Interviewer: The target is a peptidoglycan-binding protein from Pedobacter, or possibly one domain of it: MGANKGWFWAVCIVCVCGGSGYSSSIVDYNKKNEYERIIEIARKEIGVREATNRNDGQRVEGYLGYVGFKKGAPYCAAFLSWCFGQAGYSQPRTAWSPALFPASRLVKEPLPGIVYGLYYAGLGRIGHCGLVENVRNDWVYGAEGNTNEAGGREGQGVYRKIRHKRTIHVYSDWVR

The starting design is a 71-residue minibinder: MTLEELREELRSAKTPKELKEFYSRQISKLDASGDSEAFKAFVYMFFTEQDKWLEKNFPGKYALAYMYLSD

Computed backbone of the complex, before any changes:
């Protein structure tokens, strides 16, 4: 599928004449484009920085406003919610990172466009999250809000992070 | 208002919407005051207490529907 949203006048007739196996392939292809769209939205936000390192600044407050919070709140889940919202999804829409991982959405493997969660023992729950951009061997490349380059104690913006699969607790799929 | 008095007010909230409204009111006051230390102390207290409030009122750790619906 090309970038031409408003047409496929000749091609669409041929593509919809599928048997059972062909229908599955068409659905899978369309979902691949949905995952890629969400990744592209998140990727464009990499480099957003907080204004005064208090979970603030125009873009950060935009993520928070989408989930009904003012500046200051942790925004890792708000960031992901905002990315899905920009892609036209009504869910997920939450400021609370554990809510990104309901049983009905859990998947076993990181793939591009899958959401991942980090367990924080001090909180006794998922305390951080990101969006898988790509996976290379045992390493997940993700886009994360409310984090930093070098792993300091406070988040500073939206960053690309590289995390070993062993450090990731859970995955969820919000496209399907 | 002391931090302990704010904690007590937080605990009196009945719905996710009331909890979010409480946060918004206090953050607006603290932002306007320019007191960055008080701002950060309130944020830390609120989200620590929010976990307790959610567990008490929406056990099972997946309160997505309630928080989503309240906004």
């Amino acid at each position: 599928m090309g970038a031409n949203k408003g047409w496929f006048w000749a091609v669409c007739i041929v593509c919809v004449c599928g048997g059972s196996g062909y229908s599955s392939s068409i659905v899978d292809y369309n979902k691949k484009n949905e995952y890629e769209r969400i990744i592209e939205i998140a990727r464009k936000e990499i480099g957003v920085r907080e204004a005064t390192n208090r979970n603030d600044g125009q873009r950060v407050e935009g993520y928070l406003g989408y989930v009904g919070f003012k500046k200051g709140a942790p925004y890792c889940a708000a960031f992901l919610s905002w990315c899905f919202g920009q892609a036209g999804y009504s869910q997920p829409r939450t400021a609370w990172s554990p809510a990104l991982f309901p049983a009905s959405r859990l998947v076993k493997e990181p793939l591009p466009g899958i959401v991942y969660g980090l367990y924080y023992a001090g909180l006794g729950r998922i305390g951080h999250c990101g969006l898988v951009e790509n996976v290379r061997n045992d390493w997940v490349y993700g886009a994360e809000g409310n984090t930093n380059e070098a792993g300091g104690r406070e988040g500073q913006g939206v960053y690309r992070k590289i995390r070993h699969k062993r450090t990731i607790h859970v995955y969820s799929d919000w496209v399907r | 208002m002391t931090l302990e008095e704010l904690r007590e007010e937080l605990r009196s909230a009945k719905t996710p919407k009331e909890l979010k409204e409480f946060y918004s009111r206090q953050i607006s006051k603290l932002d306007a005051s320019g007191d960055s230390e008080a701002f950060k102390a309130f944020v830390y207290m609120f989200f620590t207490e929010q976990d307790k409030w959610l567990e008490k009122n929406f056990p099972g750790k997946y309160a997505l529907a309630y928080m989503y619906l309240s906004d």

Where do they meet?

Designer: Mostly on target loops, including the stretch from Gly68 to Pro74 and the region around Trp96, with Arg54 and Arg125 offering positive charges. The binder uses its second and third helices and its C-terminal loop. All structures and binding effects here are computed, and none has been tested experimentally.

Interviewer: Take L64Y, in that binder loop. What does it do?

Designer: Leu64 rests against the target's Ala99, and with tyrosine predicted binding is essentially unchanged. The ring lies on the target's Trp96 instead, perhaps trading one contact for a comparable one. The starting sequence remains the working design.

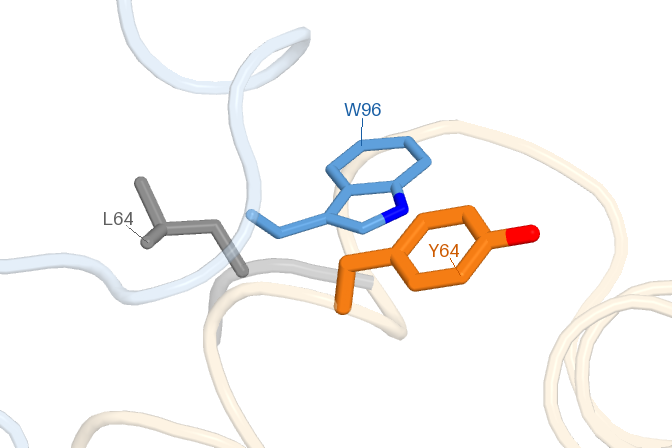
L64Y beside the target's Trp96, with the old side chain gray, the new one orange and target residues blue. The close-ups each come from a single predicted structure, whose polar contacts are dashed; the text goes by what most predictions agree on, which may be fewer bonds.

Interviewer: What about D71L, at the binder's C-terminus?

Designer: Asp71 has no lasting contact with the target, yet the mutant comes out far behind in the prediction and is dropped. No reliable bound arrangement emerges, which the contacts do not explain.

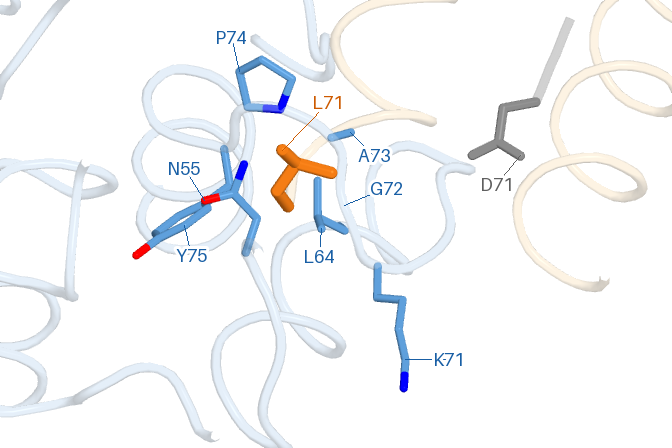
D71L with target residues including Lys71, Gly72, Ala73 and Pro74.

Interviewer: And S36T with F47L, in the third helix?

Designer: Ser36 grazes the target's Arg54, while Phe47 sits against its Phe69, Ala73 and Pro74. Predicted binding is much weaker, with no dependable placement, so neither is kept. Leucine may fill that hydrophobic patch less well than a ring, but the substitutions cannot be judged separately.

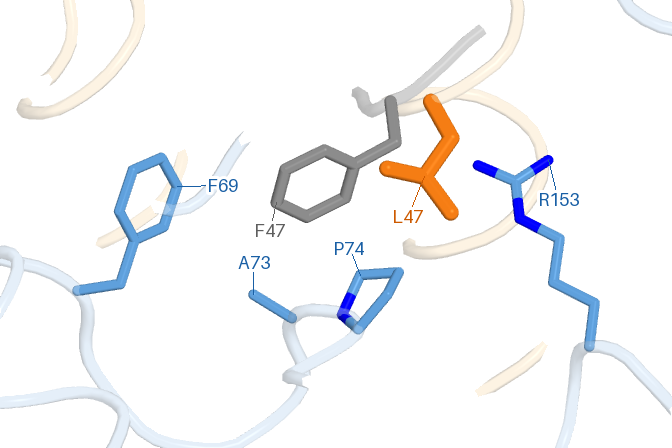
F47L near the target's Phe69, Ala73 and Pro74.

Interviewer: How does I27V fare, in the second helix?

Designer: Ile27 only brushes the target's Lys70 and Lys71, and the mutant comes out about level in the prediction. Valine brushes the same pair, so the missing carbon seems to matter little, although binder Asp51 loses its hydrogen bond to the target's Trp96. Isoleucine stays.

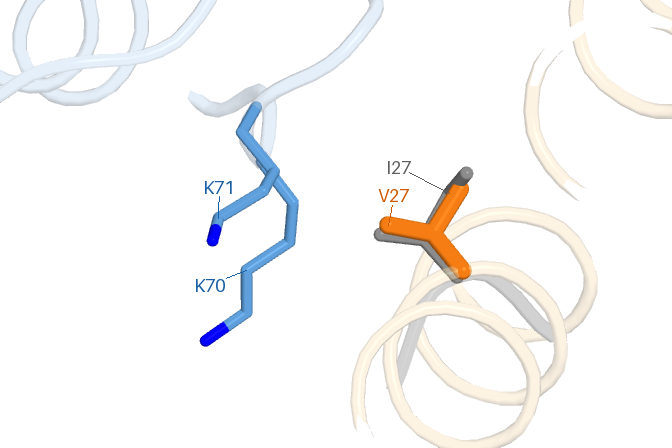
I27V beside the target's Lys70 and Lys71.

Interviewer: What happens with Y62P and Y68Q in the binder's loop?

Designer: Tyr62 skims the target's Trp96, and Tyr68 leans on its Gln91. Predicted binding is stronger, and this becomes the working design. Pro62 settles against Trp96, while Gln68 has no regular partner. Proline stacks well on aromatic rings and may stiffen the loop, though either substitution could supply the gain.

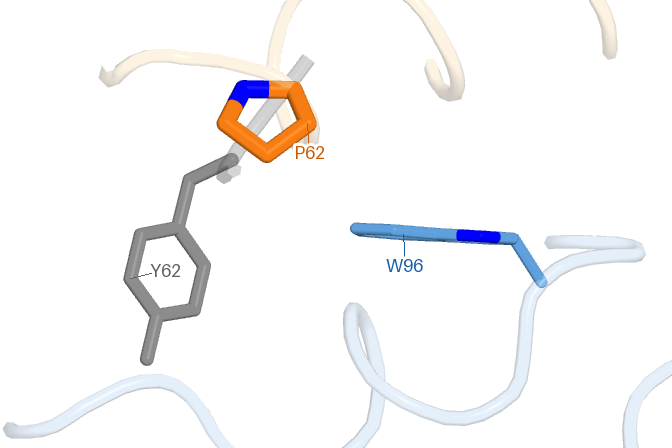
Y62P beside the target's Trp96.

Interviewer: Back in the third helix, what of V43L with F46H?

Designer: Val43 lies against the target's Gly72, and Phe46 lightly touches its Phe69. The mutant falls far behind in the prediction, finds no convincing position and is discarded. Leucine might crowd the target's backbone, or histidine might be too polar for its surroundings.

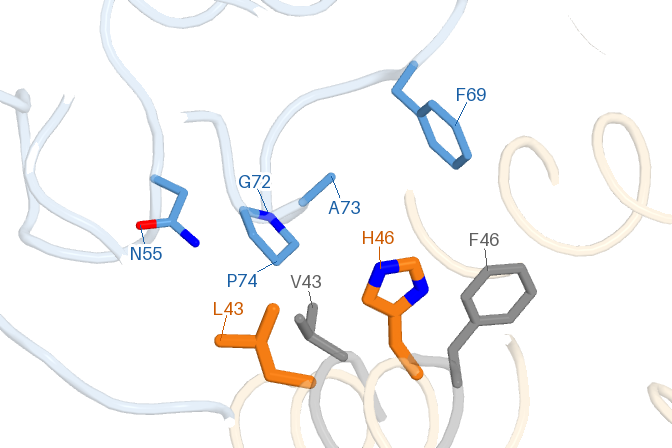
V43L and F46H near the target's Phe69, Gly72, Ala73 and Pro74.

Interviewer: And V43A alone?

Designer: This shrinks the side chain facing the target's Gly72, and predicted binding hardly moves. Alanine only just reaches the glycine, suggesting that close packing here contributes little. The working design keeps valine.

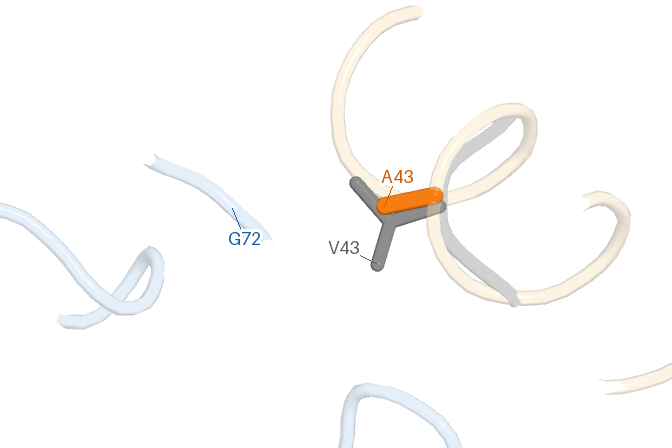
V43A opposite the target's Gly72.

Interviewer: What does S24N do in the second helix?

Designer: Ser24 rests on the target's Lys70. With asparagine, predicted binding is stronger, and the substitution joins the working design. Asn24 hydrogen-bonds to the target's backbone at Gly68 and Lys70 and packs against Phe69 and Lys70. Its longer amide probably reaches backbone groups that serine cannot.

Nearby, binder Lys20 picks up the target's Val67 backbone and Phe69, and binder Ser28 gains a hydrogen bond to Lys70, though binder Tyr23 stops packing on that lysine.

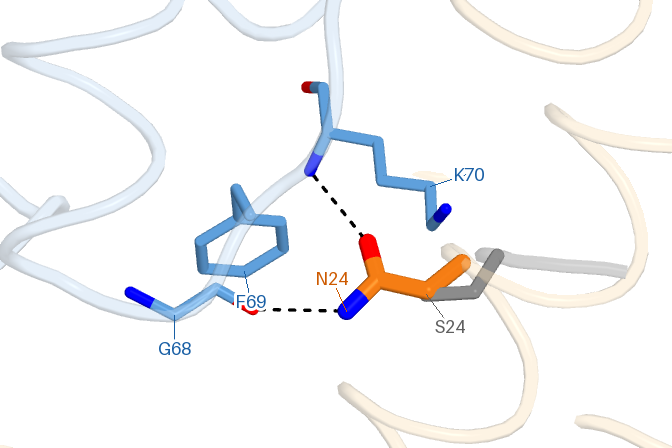
S24N with the target's Gly68, Phe69 and Lys70.

Interviewer: How about L54I, in the third helix?

Designer: In the working design, Leu54 touches the target's Trp96. Predicted binding stays about the same, and leucine is retained. Isoleucine has no steady contact, and the hydrogen bonds from binder Lys20 and Ser28 disappear too, so these interactions may be dispensable.

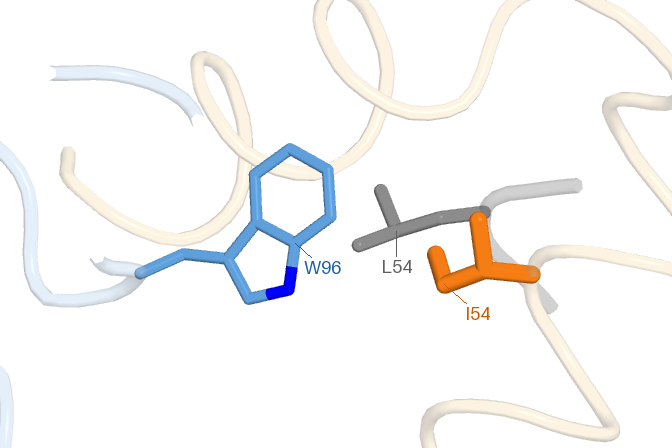
L54I near the target's Trp96.

Interviewer: Suppose N24V, D31Q, F47L and A63F come together?

Designer: Asn24 holds those target backbone groups, Asp31 forms a salt bridge with the target's Lys71, Phe47 covers the hydrophobic patch, and Ala63 touches the target's Trp96 and Ala99. Predicted binding is far weaker, without a trustworthy complex, and all are set aside. Removing an amide, a charge and a ring at once could undo the interface, but no single cause is isolated.

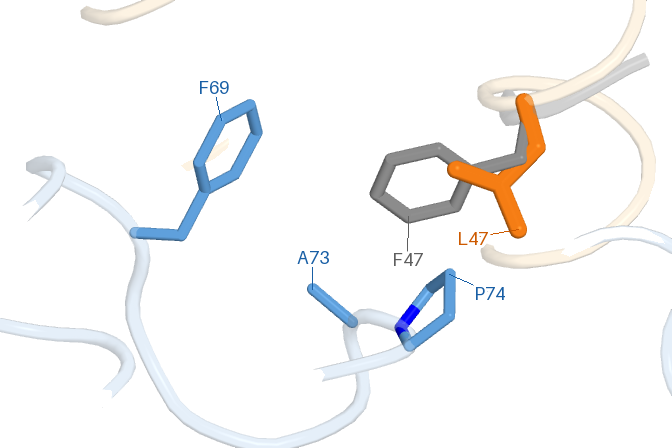
F47L with the target's Phe69, Ala73 and Pro74.

Interviewer: What about F39H with V43Y?

Designer: Phe39 lies across the target's Arg54, Lys71 and Gly72, and Val43 also meets Gly72. This mutant comes out well behind in the prediction, by a large margin, and is not kept. Its placement is uncertain. Histidine offers less hydrophobic surface, and tyrosine may be too bulky. Alanine's tolerance at binder position 43 fits a size limit, though both larger residues come with another substitution.

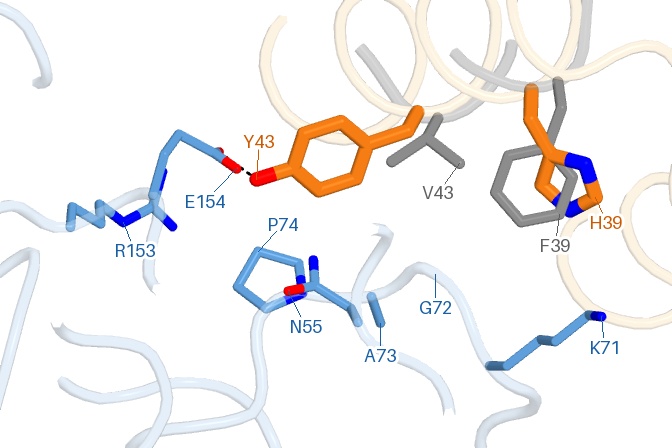
V43Y and F39H near the target's Lys71, Gly72, Ala73 and Pro74.

Interviewer: And the combination F39Q, F47I, P62V and M67T?

Designer: Both phenylalanines cover the target's Lys71 to Pro74 stretch, Pro62 sits on its Trp96, and Met67 now skims its Gln91 and Ala99. Predicted binding is weaker, so the working design stands.

Gln39 makes only glancing contact, Ile47 keeps just Pro74, Val62 still meets Trp96, and Thr67 has no steady partner. Thinner packing where the rings were is a plausible cause, despite added contacts from binder Ile27 and Ser36.

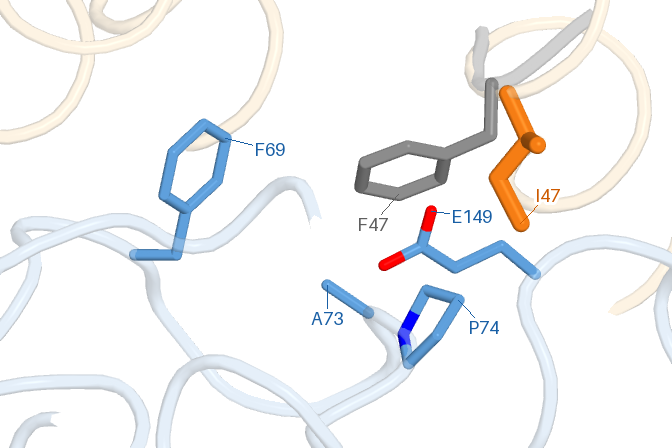
F47I with the target's Phe69, Ala73, Pro74 and Glu149.

Interviewer: What comes of F39W, F47W, D51I and S70E?

Designer: Besides the two rings, this replaces Asp51, which hydrogen-bonds to the target's Trp96 and pairs with its Arg125, and Ser70, which touches its Arg93. The prediction puts the mutant far behind, and nothing carries forward.

Both tryptophans keep the old contacts, and Trp47 also reaches the target's Ala95 and Glu149. But Ile51 merely packs on Trp96, Glu70 has no regular contact, and binder Val43 leaves the target's Gly72. Lost polar pairing or oversized rings could each be responsible.

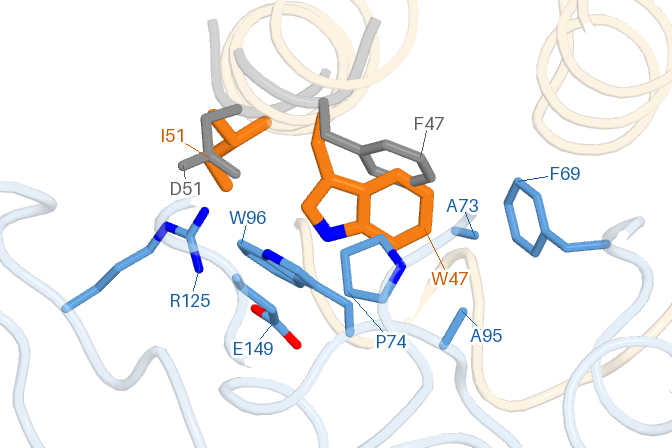
F47W and D51I with target residues including Phe69, Pro74, Trp96 and Arg125.

Interviewer: How do N24H, S28D, S36I and A63Q fare?

Designer: Asn24 bonds to the target's Gly68 and Lys70 backbone, Ser28 bonds to Lys70, Ser36 grazes its Arg54, and Ala63 touches its Trp96 and Ala99. The mutant comes out behind in the prediction and is left aside.

Asp28 gains a salt bridge to Lys70 and Ile36 packs on Arg54. However, His24 misses the Gly68 bond, Gln63 only brushes its partners, and binder Lys20 and Tyr23 lose contacts. The looser fit along the target loop may outweigh the new charge pair.

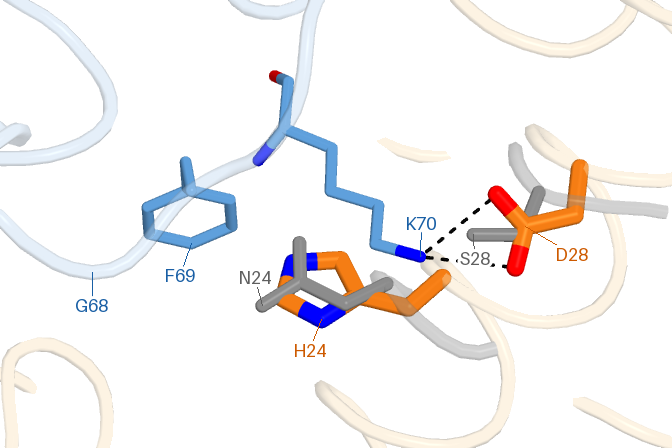
N24H and S28D beside the target's Gly68, Phe69 and Lys70.

Interviewer: What about K20R, K61N, A63N and L69V?

Designer: Lys20, in the second helix, bonds to the target's Val67 backbone and packs on its Gly68 and Phe69. In the binder's loop, Ala63 touches the target's Trp96 and Ala99, while Lys61 and Leu69 have no steady partners. Predicted binding is stronger, making this the working design.

Arg20 keeps the packing without the hydrogen bond, and neither new asparagine holds a contact. Val69 packs on the target's Val67 and Arg93 and pairs backbone to backbone with Arg93. Binder Met67 bonds through its backbone to the target's Thr94 and packs on Trp96, which binder Tyr66 leaves, and binder Gln68 bonds to the Arg93 backbone. A better seated loop probably explains the gain, though no one substitution can take the credit.

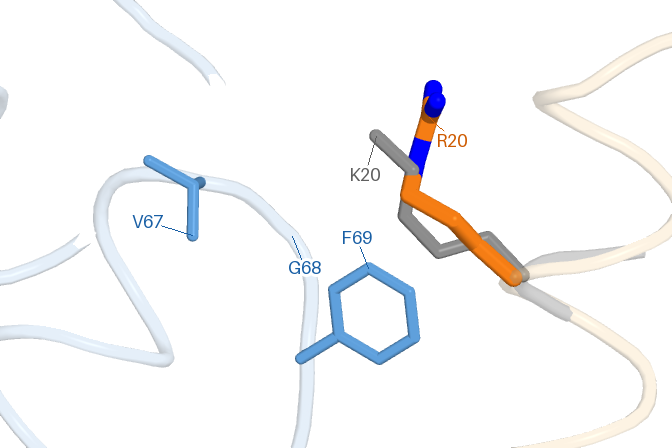
K20R with the target's Val67, Gly68 and Phe69.

Interviewer: Which design is best overall?

Designer: That one, carrying K20R, S24N, K61N, Y62P, A63N, Y68Q and L69V. Its predicted binding is far stronger than the starting design's, and its modelled interface is confident.

Its sequence is: MTLEELREELRSAKTPKELREFYNRQISKLDASGDSEAFKAFVYMFFTEQDKWLEKNFPGNPNLAYMQVSD

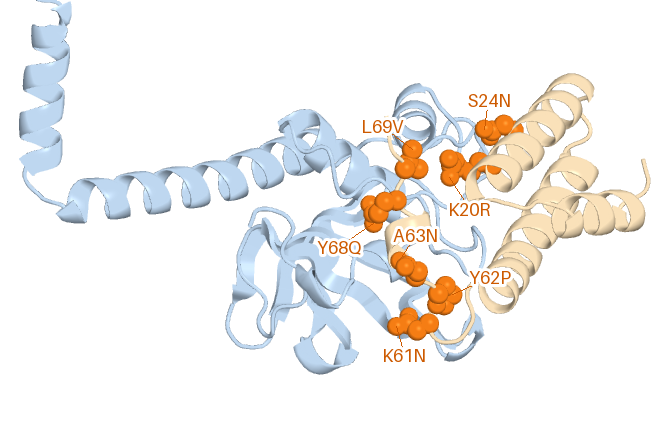
The final complex, with the target pale blue, the binder pale orange and side chains that differ from the start as orange spheres.

Interviewer: So what does this target want from a binder?

Designer: The predictions favor a close fit along the target's Gly68 to Pro74 loop. On the binder, that means asparagine at 24 and Tyr23 for backbone hydrogen bonds, phenylalanines at 39 and 47 for packing, and a small residue at 43. Binder Asp31 and Asp51 answer the target's Arg54, Lys71 and Arg125. The favored binder loop places Pro62, Leu64 and Met67 against the target's Trp96, with Gln68 and Val69 bonding to its Arg93 backbone.

They argue against bulk at binder position 43 and against replacing those phenylalanines or aspartates, although that evidence comes from combined substitutions. Leucine in place of the binder's terminal Asp71 is disfavored on its own. Of the gains, only Asn24 is isolated, making a well-placed amide against the target's backbone the clearest predicted preference.